Designing a minibinder against a DUF1499 domain-containing protein

The target was a DUF1499 domain-containing protein from a Euryarchaeota archaeon.

Target sequence: MIGPNSYRSDNLTELRINSSLEEVMAEVGIWLDSQSGTDVIGEWPGQTHSVFRTLMFRFPDDFVVRGFCDNGDTVLHIYSKSRLGVSDLGVNKARVLSFNDYMSNIEMATSECT

Starting binder sequence: MSEKALEKIKKIISKMSPQEVKQLVKFLLGGGLEVPSKEYFPGMSEEEIYENIVKPMKEEYAQQKKTIKRLLEEILSD

The predicted pose of the binder on its target:
């Protein structure tokens, strides 16, 4: 029996930033660096894949951020999922919300996503 | 179980989030790790995903099982 162990940003107000994809994704990297127990395991243009691990037994949660241009803005889609298939007690949702709050409140130079 | 072993268990549990506790229970009941979808690894072949993601994950998981088992045996032997 598997409870919810993932969260996608699709259920939130769209995260849209009037800055270039490169600048937005660099800021994503800064936020990830600030998170304890986190390792980036993949980086591509417009996408990062990181792993958040628990303190004692290092159980992994995946955190994927995808960015793309839409009408000059960078739009971000986030997916956070625990690799063990058991209810996460809202941890993945809280992580996505914390990320969205950070990105929504950061001041970035206005630039066009092309 | 000895009083020393009980104190070790209490110390470990005190450091665990509720999520980690649930994950440990699932793990001890034989739960396996779910692998992320291939779409989250653009530009990697299936062989690259296996060698760089799946295989190391399986090895890490096997190591975690051994570590947890060794810890539990140590606690019970006190």
């Amino acid at each position: 029996m598997i409870g919810p162990n993932s969260y996608r940003s699709d259920n939130l107000t769209e995260l849209r930033i009037n800055s270039s994809l490169e600048e937005v994704m660099a800021e994503v990297g800064i936020w990830l660096d600030s998170q304890s127990g986190t390792d980036v395991i993949g980086e591509w243009p417009g996408q990062t894949h990181s792993v958040f691990r628990t303190l004692m037994f290092r159980f992994p949660d995946d955190f994927v951020v995808r960015g793309f241009c839409d009408n000059g803005d960078t739009v971000l889609h986030i997916y956070s999922k625990s690799r063990l298939g058991v209810s996460d007690l809202g941890v993945n949702k809280a992580r996505v919300l914390s990320f969205n709050d950070y990105m929504s409140n950061i001041e970035m130079a206005t630039s066009e996503c092309t | 179980m000895s009083e020393k072993a009980l104190e070790k268990i209490k110390k470990i549990i005190s450091k665990m989030s509720p999520q980690e506790v649930k994950q440990l229970v699932k793990f001890l009941l034989g739960g396996g790790l779910e692998v992320p979808s291939k779409e989250y690894f653009p530009g990697m072949s299936e062989e690259e995903i296996y060698e760089n993601i799946v295989k190391p994950m399986k090895e890490e998981y096997a190591q975690q099982k051994k570590t947890i088992k060794r810890l539990l045996e140590e606690i019970l032997s006190d």

All structures and binding changes described here were predicted by a computational model, not observed in an experiment.

1. Binder Leu24 to Glu was computed against the running best, initially the starting design; the result was strongly negative for binding. In helix 2, Leu24 had rested against target Phe57 and Phe59. The variant could not be placed reliably, probably because a carboxylate is a poor substitute for leucine beside aromatic rings.

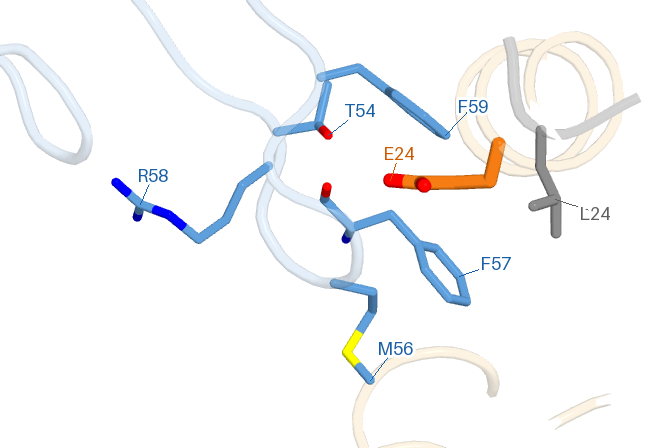
Leu24 to Glu, overlaid on the earlier pose, with the old side chain gray, the new one orange and target residues, including Phe57 and Phe59, blue. Each close-up shows one of several predicted models, with close polar atoms joined by dashes; the text goes by what most predictions agree on, which may be fewer bonds.

2. In simulations, the binder's Pro42 to Val variant was predicted to bind far less favorably than the running best. This loop proline had touched target Trp44 and Gln47, with a backbone hydrogen bond to Trp44. No dependable pose emerged with valine, suggesting that the proline ring helped shape the loop.

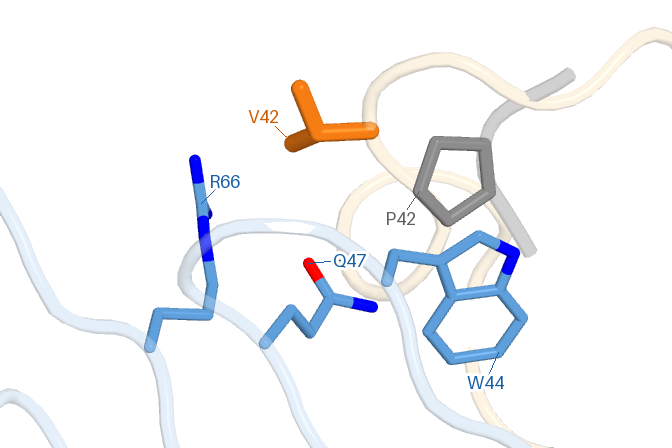
Pro42 to Val, beside target Trp44, Gln47 and Arg66.

3. With binder Ile12 to Leu, Lys22 to Arg and Phe41 to Tyr, predicted binding was far weaker than in the running best. Ile12 in helix 1 had met target Met56 and Phe57, Lys22 in helix 2 had met target Val86 and Leu89, and loop residue Phe41 had met target Trp44 and His49. Although each replacement was conservative, together they left the pose uncertain, and none could be blamed individually.

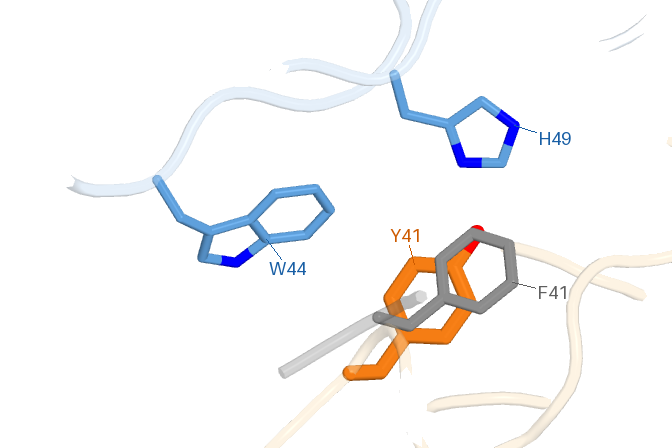
Phe41 to Tyr, overlaid on the earlier pose near target Trp44 and His49.

4. Binder Glu20 to Trp, computed against the running best, was strongly negative for binding. From helix 2, Glu20 had hydrogen-bonded to target Thr54 and the backbone of Met56 and Phe57. Tryptophan gave no reliable complex, presumably because its bulky ring could not accept those bonds.

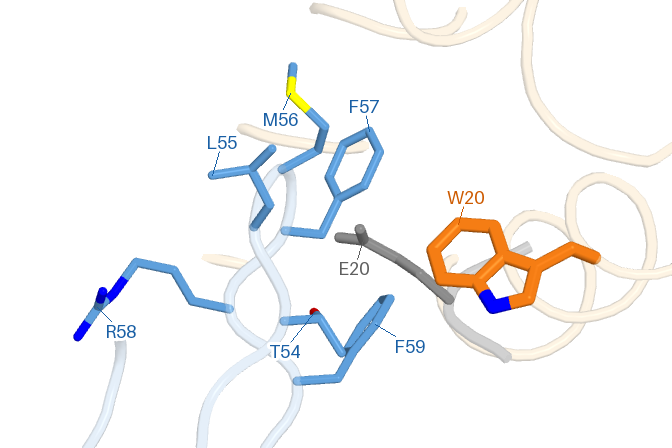
Glu20 to Trp, overlaid on the earlier pose along target Thr54 through Phe59.

5. In simulations, the binder's Gly32 to Glu variant was predicted to bind more favorably than the running best. The loop glycine had only grazed target Arg83, Leu84 and Gly85, and glutamate only grazed the first two. Attraction to the arginine was possible, but the contacts did not explain the gain. This design became the running best.

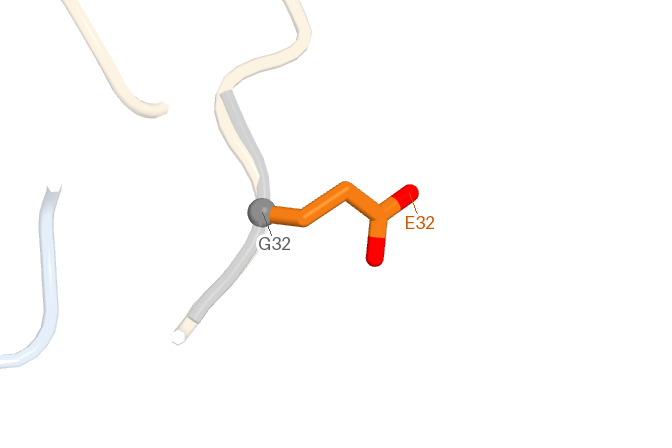
Gly32 to Glu, with no target residue near enough to be drawn.

6. With binder Leu24 to Glu, Glu34 to Gln and Tyr40 to Ile, predicted binding was far weaker than in the running best. The pose shifted, and Glu24 hydrogen-bonded to target Thr54 and the neighboring backbone without retaining leucine's contact with target Phe59. In the loop, Gln34 kept the backbone bond to target Arg83 but lost the salt bridge to Lys81, while Ile40 lost tyrosine's hydrogen bond to target Arg8. The new polar contacts apparently did not compensate, though the individual costs could not be separated.

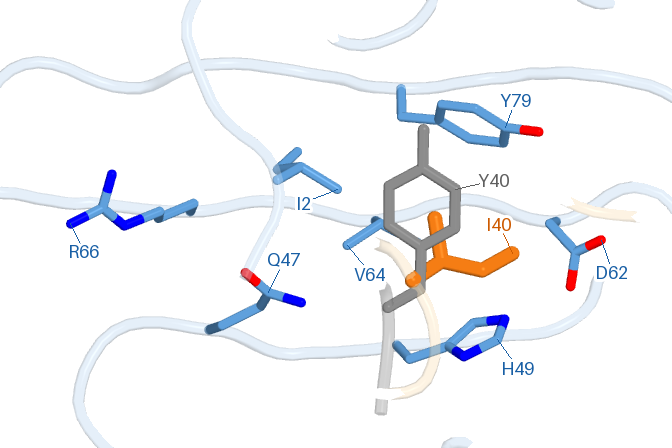
Tyr40 to Ile, among target residues including His49, Asp62, Val64 and Tyr79.

7. Binder Phe41 to Leu, computed against the running best, was roughly flat for binding. Leucine kept the contact with target His49 but lost Ile41 and Trp44. Binder Met44 picked up contact with target Trp44, perhaps offsetting this and other losses along the loop. The replacement was not kept.

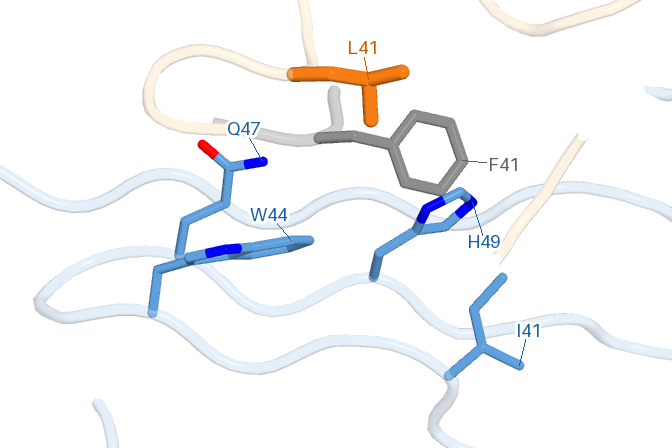
Phe41 to Leu, near target Ile41, Trp44, Gln47 and His49.

8. In simulations, the binder's Phe41 to Asp variant was predicted to bind far less favorably than the running best. The ring had lain against target Ile41, Trp44 and His49, and aspartate yielded no trustworthy pose. Since leucine had been tolerated, this patch seemed to need a nonpolar partner more than an aromatic one.

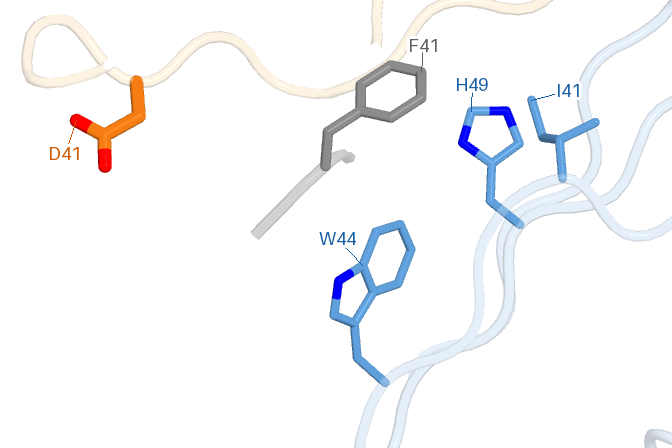
Phe41 to Asp, overlaid on the earlier pose near target Ile41, Trp44 and His49.

9. With binder Pro36 to Asp, predicted binding was far weaker than in the running best. This loop proline had sat against target Asp62 and Arg83, and the variant's placement was uncertain. Lost rigidity or repulsion from target Asp62 could have been responsible.

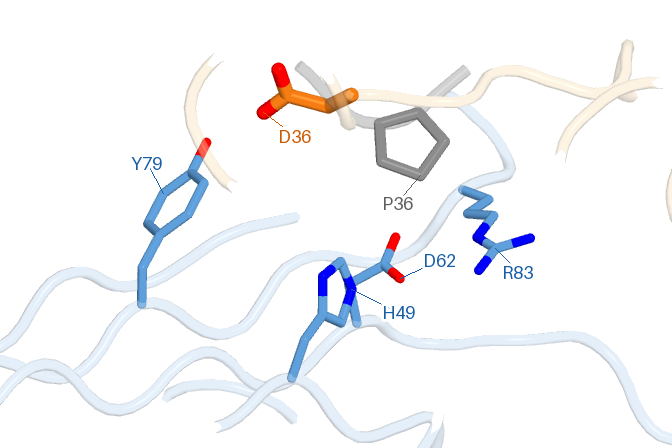
Pro36 to Asp, overlaid on the earlier pose near target His49, Asp62, Tyr79 and Arg83.

10. Binder Lys22 to Ile, computed against the running best, was strongly negative for binding. Lysine had touched target Leu89, and isoleucine reached Val86 as well, so local packing did not explain the drop. Contacts were traded elsewhere, and the losses may have mattered more: binder Gln23, Leu33 and Phe41 parted from target Leu84, Pro60 and Trp44, respectively.

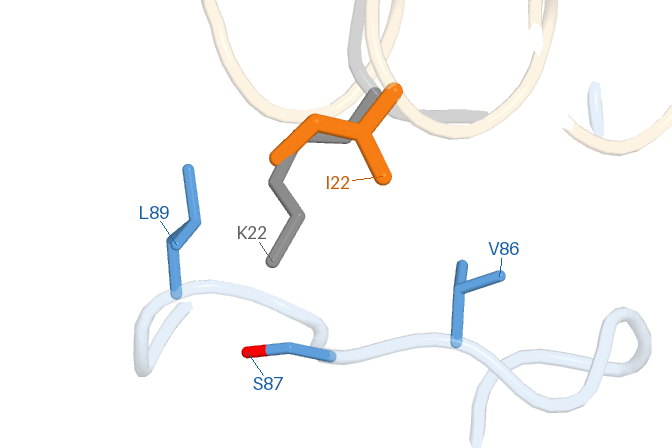
Lys22 to Ile, beside target Val86, Ser87 and Leu89.

11. In simulations, the binder carrying Gln23 to His, Glu60 to Trp and Tyr61 to Lys was predicted to bind more favorably than the running best. In helix 2, His23 kept glutamine's contacts with target Phe59 and Leu84 and added Val86. In helix 3, Trp60 exchanged a salt bridge to target Arg53 for packing against Arg58 and Phe59 and hydrogen bonding to the backbone of Phe57 and Arg58. Binder Lys61 made no lasting contact, whereas tyrosine had engaged target Arg53, Arg58 and Pro60. Fuller coverage around target Phe59 may have outweighed the losses, but no replacement could be credited alone. All three were carried forward.

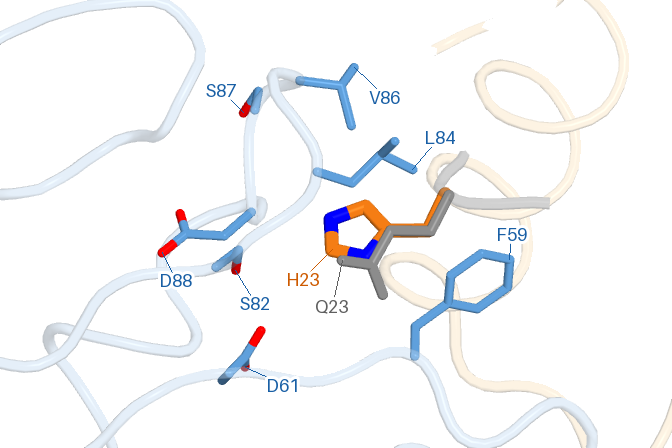
Gln23 to His, among target residues including Phe59, Leu84 and Val86.

12. With binder Glu20 to Asn, predicted binding was far weaker than in the running best. Asparagine still hydrogen-bonded to target Thr54 but lost the backbone of Met56 and Phe57, along with packing against Met56 and Phe59. Together with the tryptophan result, this suggested that the site needed glutamate's reach and carboxylate.

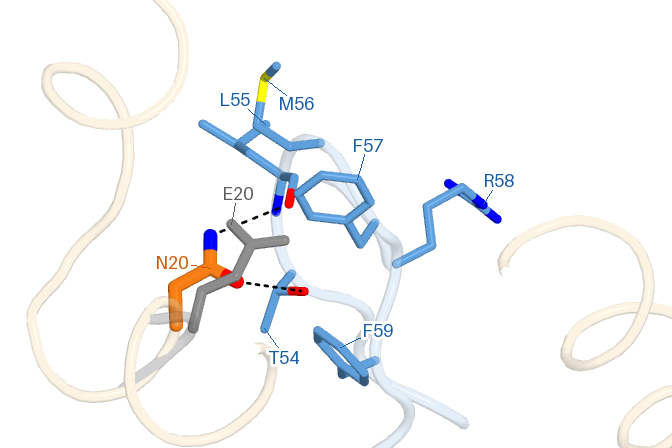
Glu20 to Asn, along target Thr54 through Phe59.

13. Binder His23 to Tyr, computed against the running best, was about flat for binding. Tyrosine retained histidine's contacts, packed more widely and hydrogen-bonded to target Asp61 and Ser82. However, binder Gln19 lost target Asp88, and binder Glu20 lost target Phe59. Those losses, or the cost of burying polar groups, may have cancelled the gains. Histidine stayed.

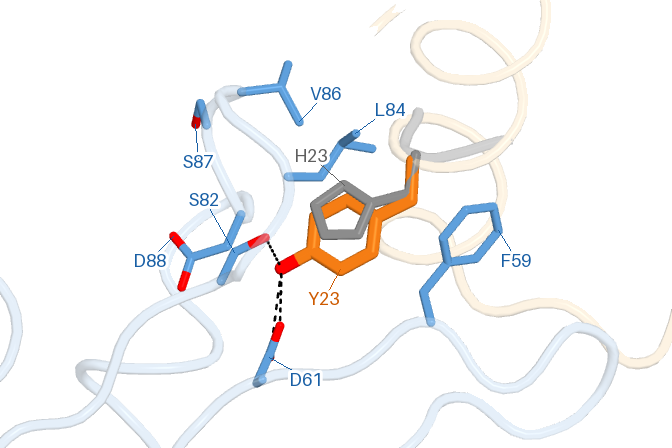
His23 to Tyr, among target residues including Phe59, Asp61 and Ser82.

14. In simulations, the binder's Glu34 to Pro variant was predicted to bind far less favorably than the running best. Glutamate had formed a salt bridge with target Lys81 and a backbone-to-backbone hydrogen bond with Arg83. Proline lacks both the charge and the amide hydrogen, which may explain why no convincing pose was found.

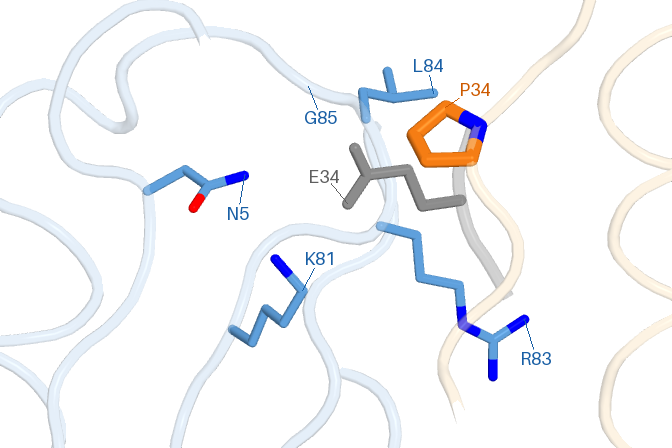
Glu34 to Pro, near target residues including Lys81 and Arg83.

15. With binder Asn52 to Val, predicted binding was far weaker than in the running best. Either side chain at this helix 3 position only brushed target Ile41, leaving no direct explanation. The effect may have been indirect, since binder Ile12, Lys15 and Met44 lost contact with target Phe57, Met56 and Ile41, respectively.

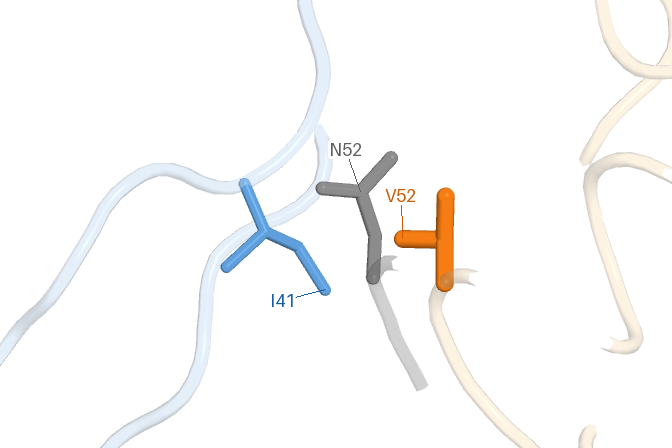
Asn52 to Val, near target Ile41.

16. Binder Gly43 to Leu, computed against the running best, was positive for binding. The loop glycine had offered a backbone hydrogen bond to target Trp44. Leucine kept it, added another to target Gln47 and packed against both residues, probably covering surface that glycine had left open. Binder Phe41 and Pro42 also gained contact with target Val64 and Arg66, respectively. The replacement was carried forward.

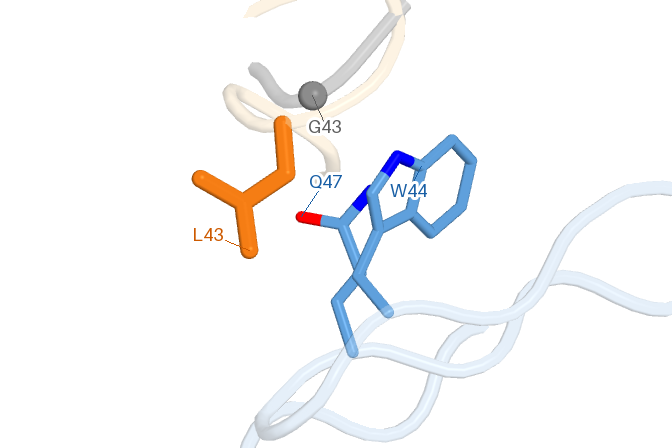
Gly43 to Leu, beside target Trp44 and Gln47.

17. In simulations, the binder carrying His23 to Thr, Lys26 to Arg and Leu33 to Thr was predicted to bind far less favorably than the running best. His23 and Lys26 in helix 2 had together covered target Phe59, Leu84 and Val86, and loop residue Leu33 had met target Pro60 and Arg83. The variant had no reliable pose. The smaller threonines may have removed useful packing, though no replacement was tested alone.

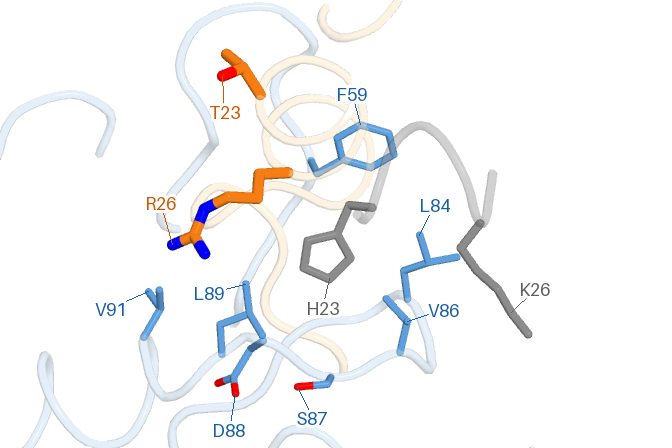
His23 to Thr and Lys26 to Arg, overlaid on the earlier pose near target residues including Phe59, Leu84 and Val86.

The best overall was design 16, which combined Gln23 to His, Gly32 to Glu, Gly43 to Leu, Glu60 to Trp and Tyr61 to Lys. It was predicted to bind far better than the starting design, with a confidently modelled interface.

Final binder sequence: MSEKALEKIKKIISKMSPQEVKHLVKFLLGGELEVPSKEYFPLMSEEEIYENIVKPMKEWKAQQKKTIKRLLEEILSD

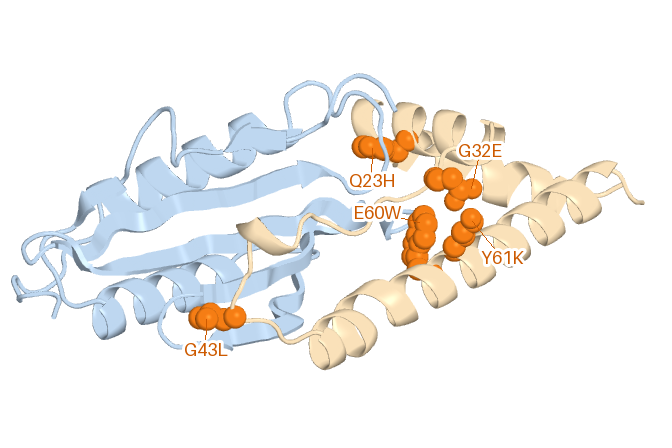
The final complex, with the target pale blue, the binder pale orange and side chains that differ from the start as orange spheres.

The predictions favored a binder that covered target Met56, Phe57 and Phe59 with nonpolar side chains, here Ile12, Met16, Leu24, Phe27, Trp60 and Ile68. They also favored two acidic anchors: binder Glu20 for target Thr54 and the adjacent backbone, and binder Glu34 for target Lys81 and the Arg83 backbone. At binder position 23, histidine and tyrosine served about equally. Elsewhere in the binder's loop, the preferences were glutamate at 32, proline at 36 and 42, phenylalanine or leucine at 41, and leucine at 43 against target Trp44 and Gln47.

The predictions disfavored acidic residues at binder positions 24, 36 and 41, a shorter or bulkier neutral residue at 20, and proline at 34. They also disfavored the beta-branched replacements tried at 22, 42 and 52, even where local packing increased.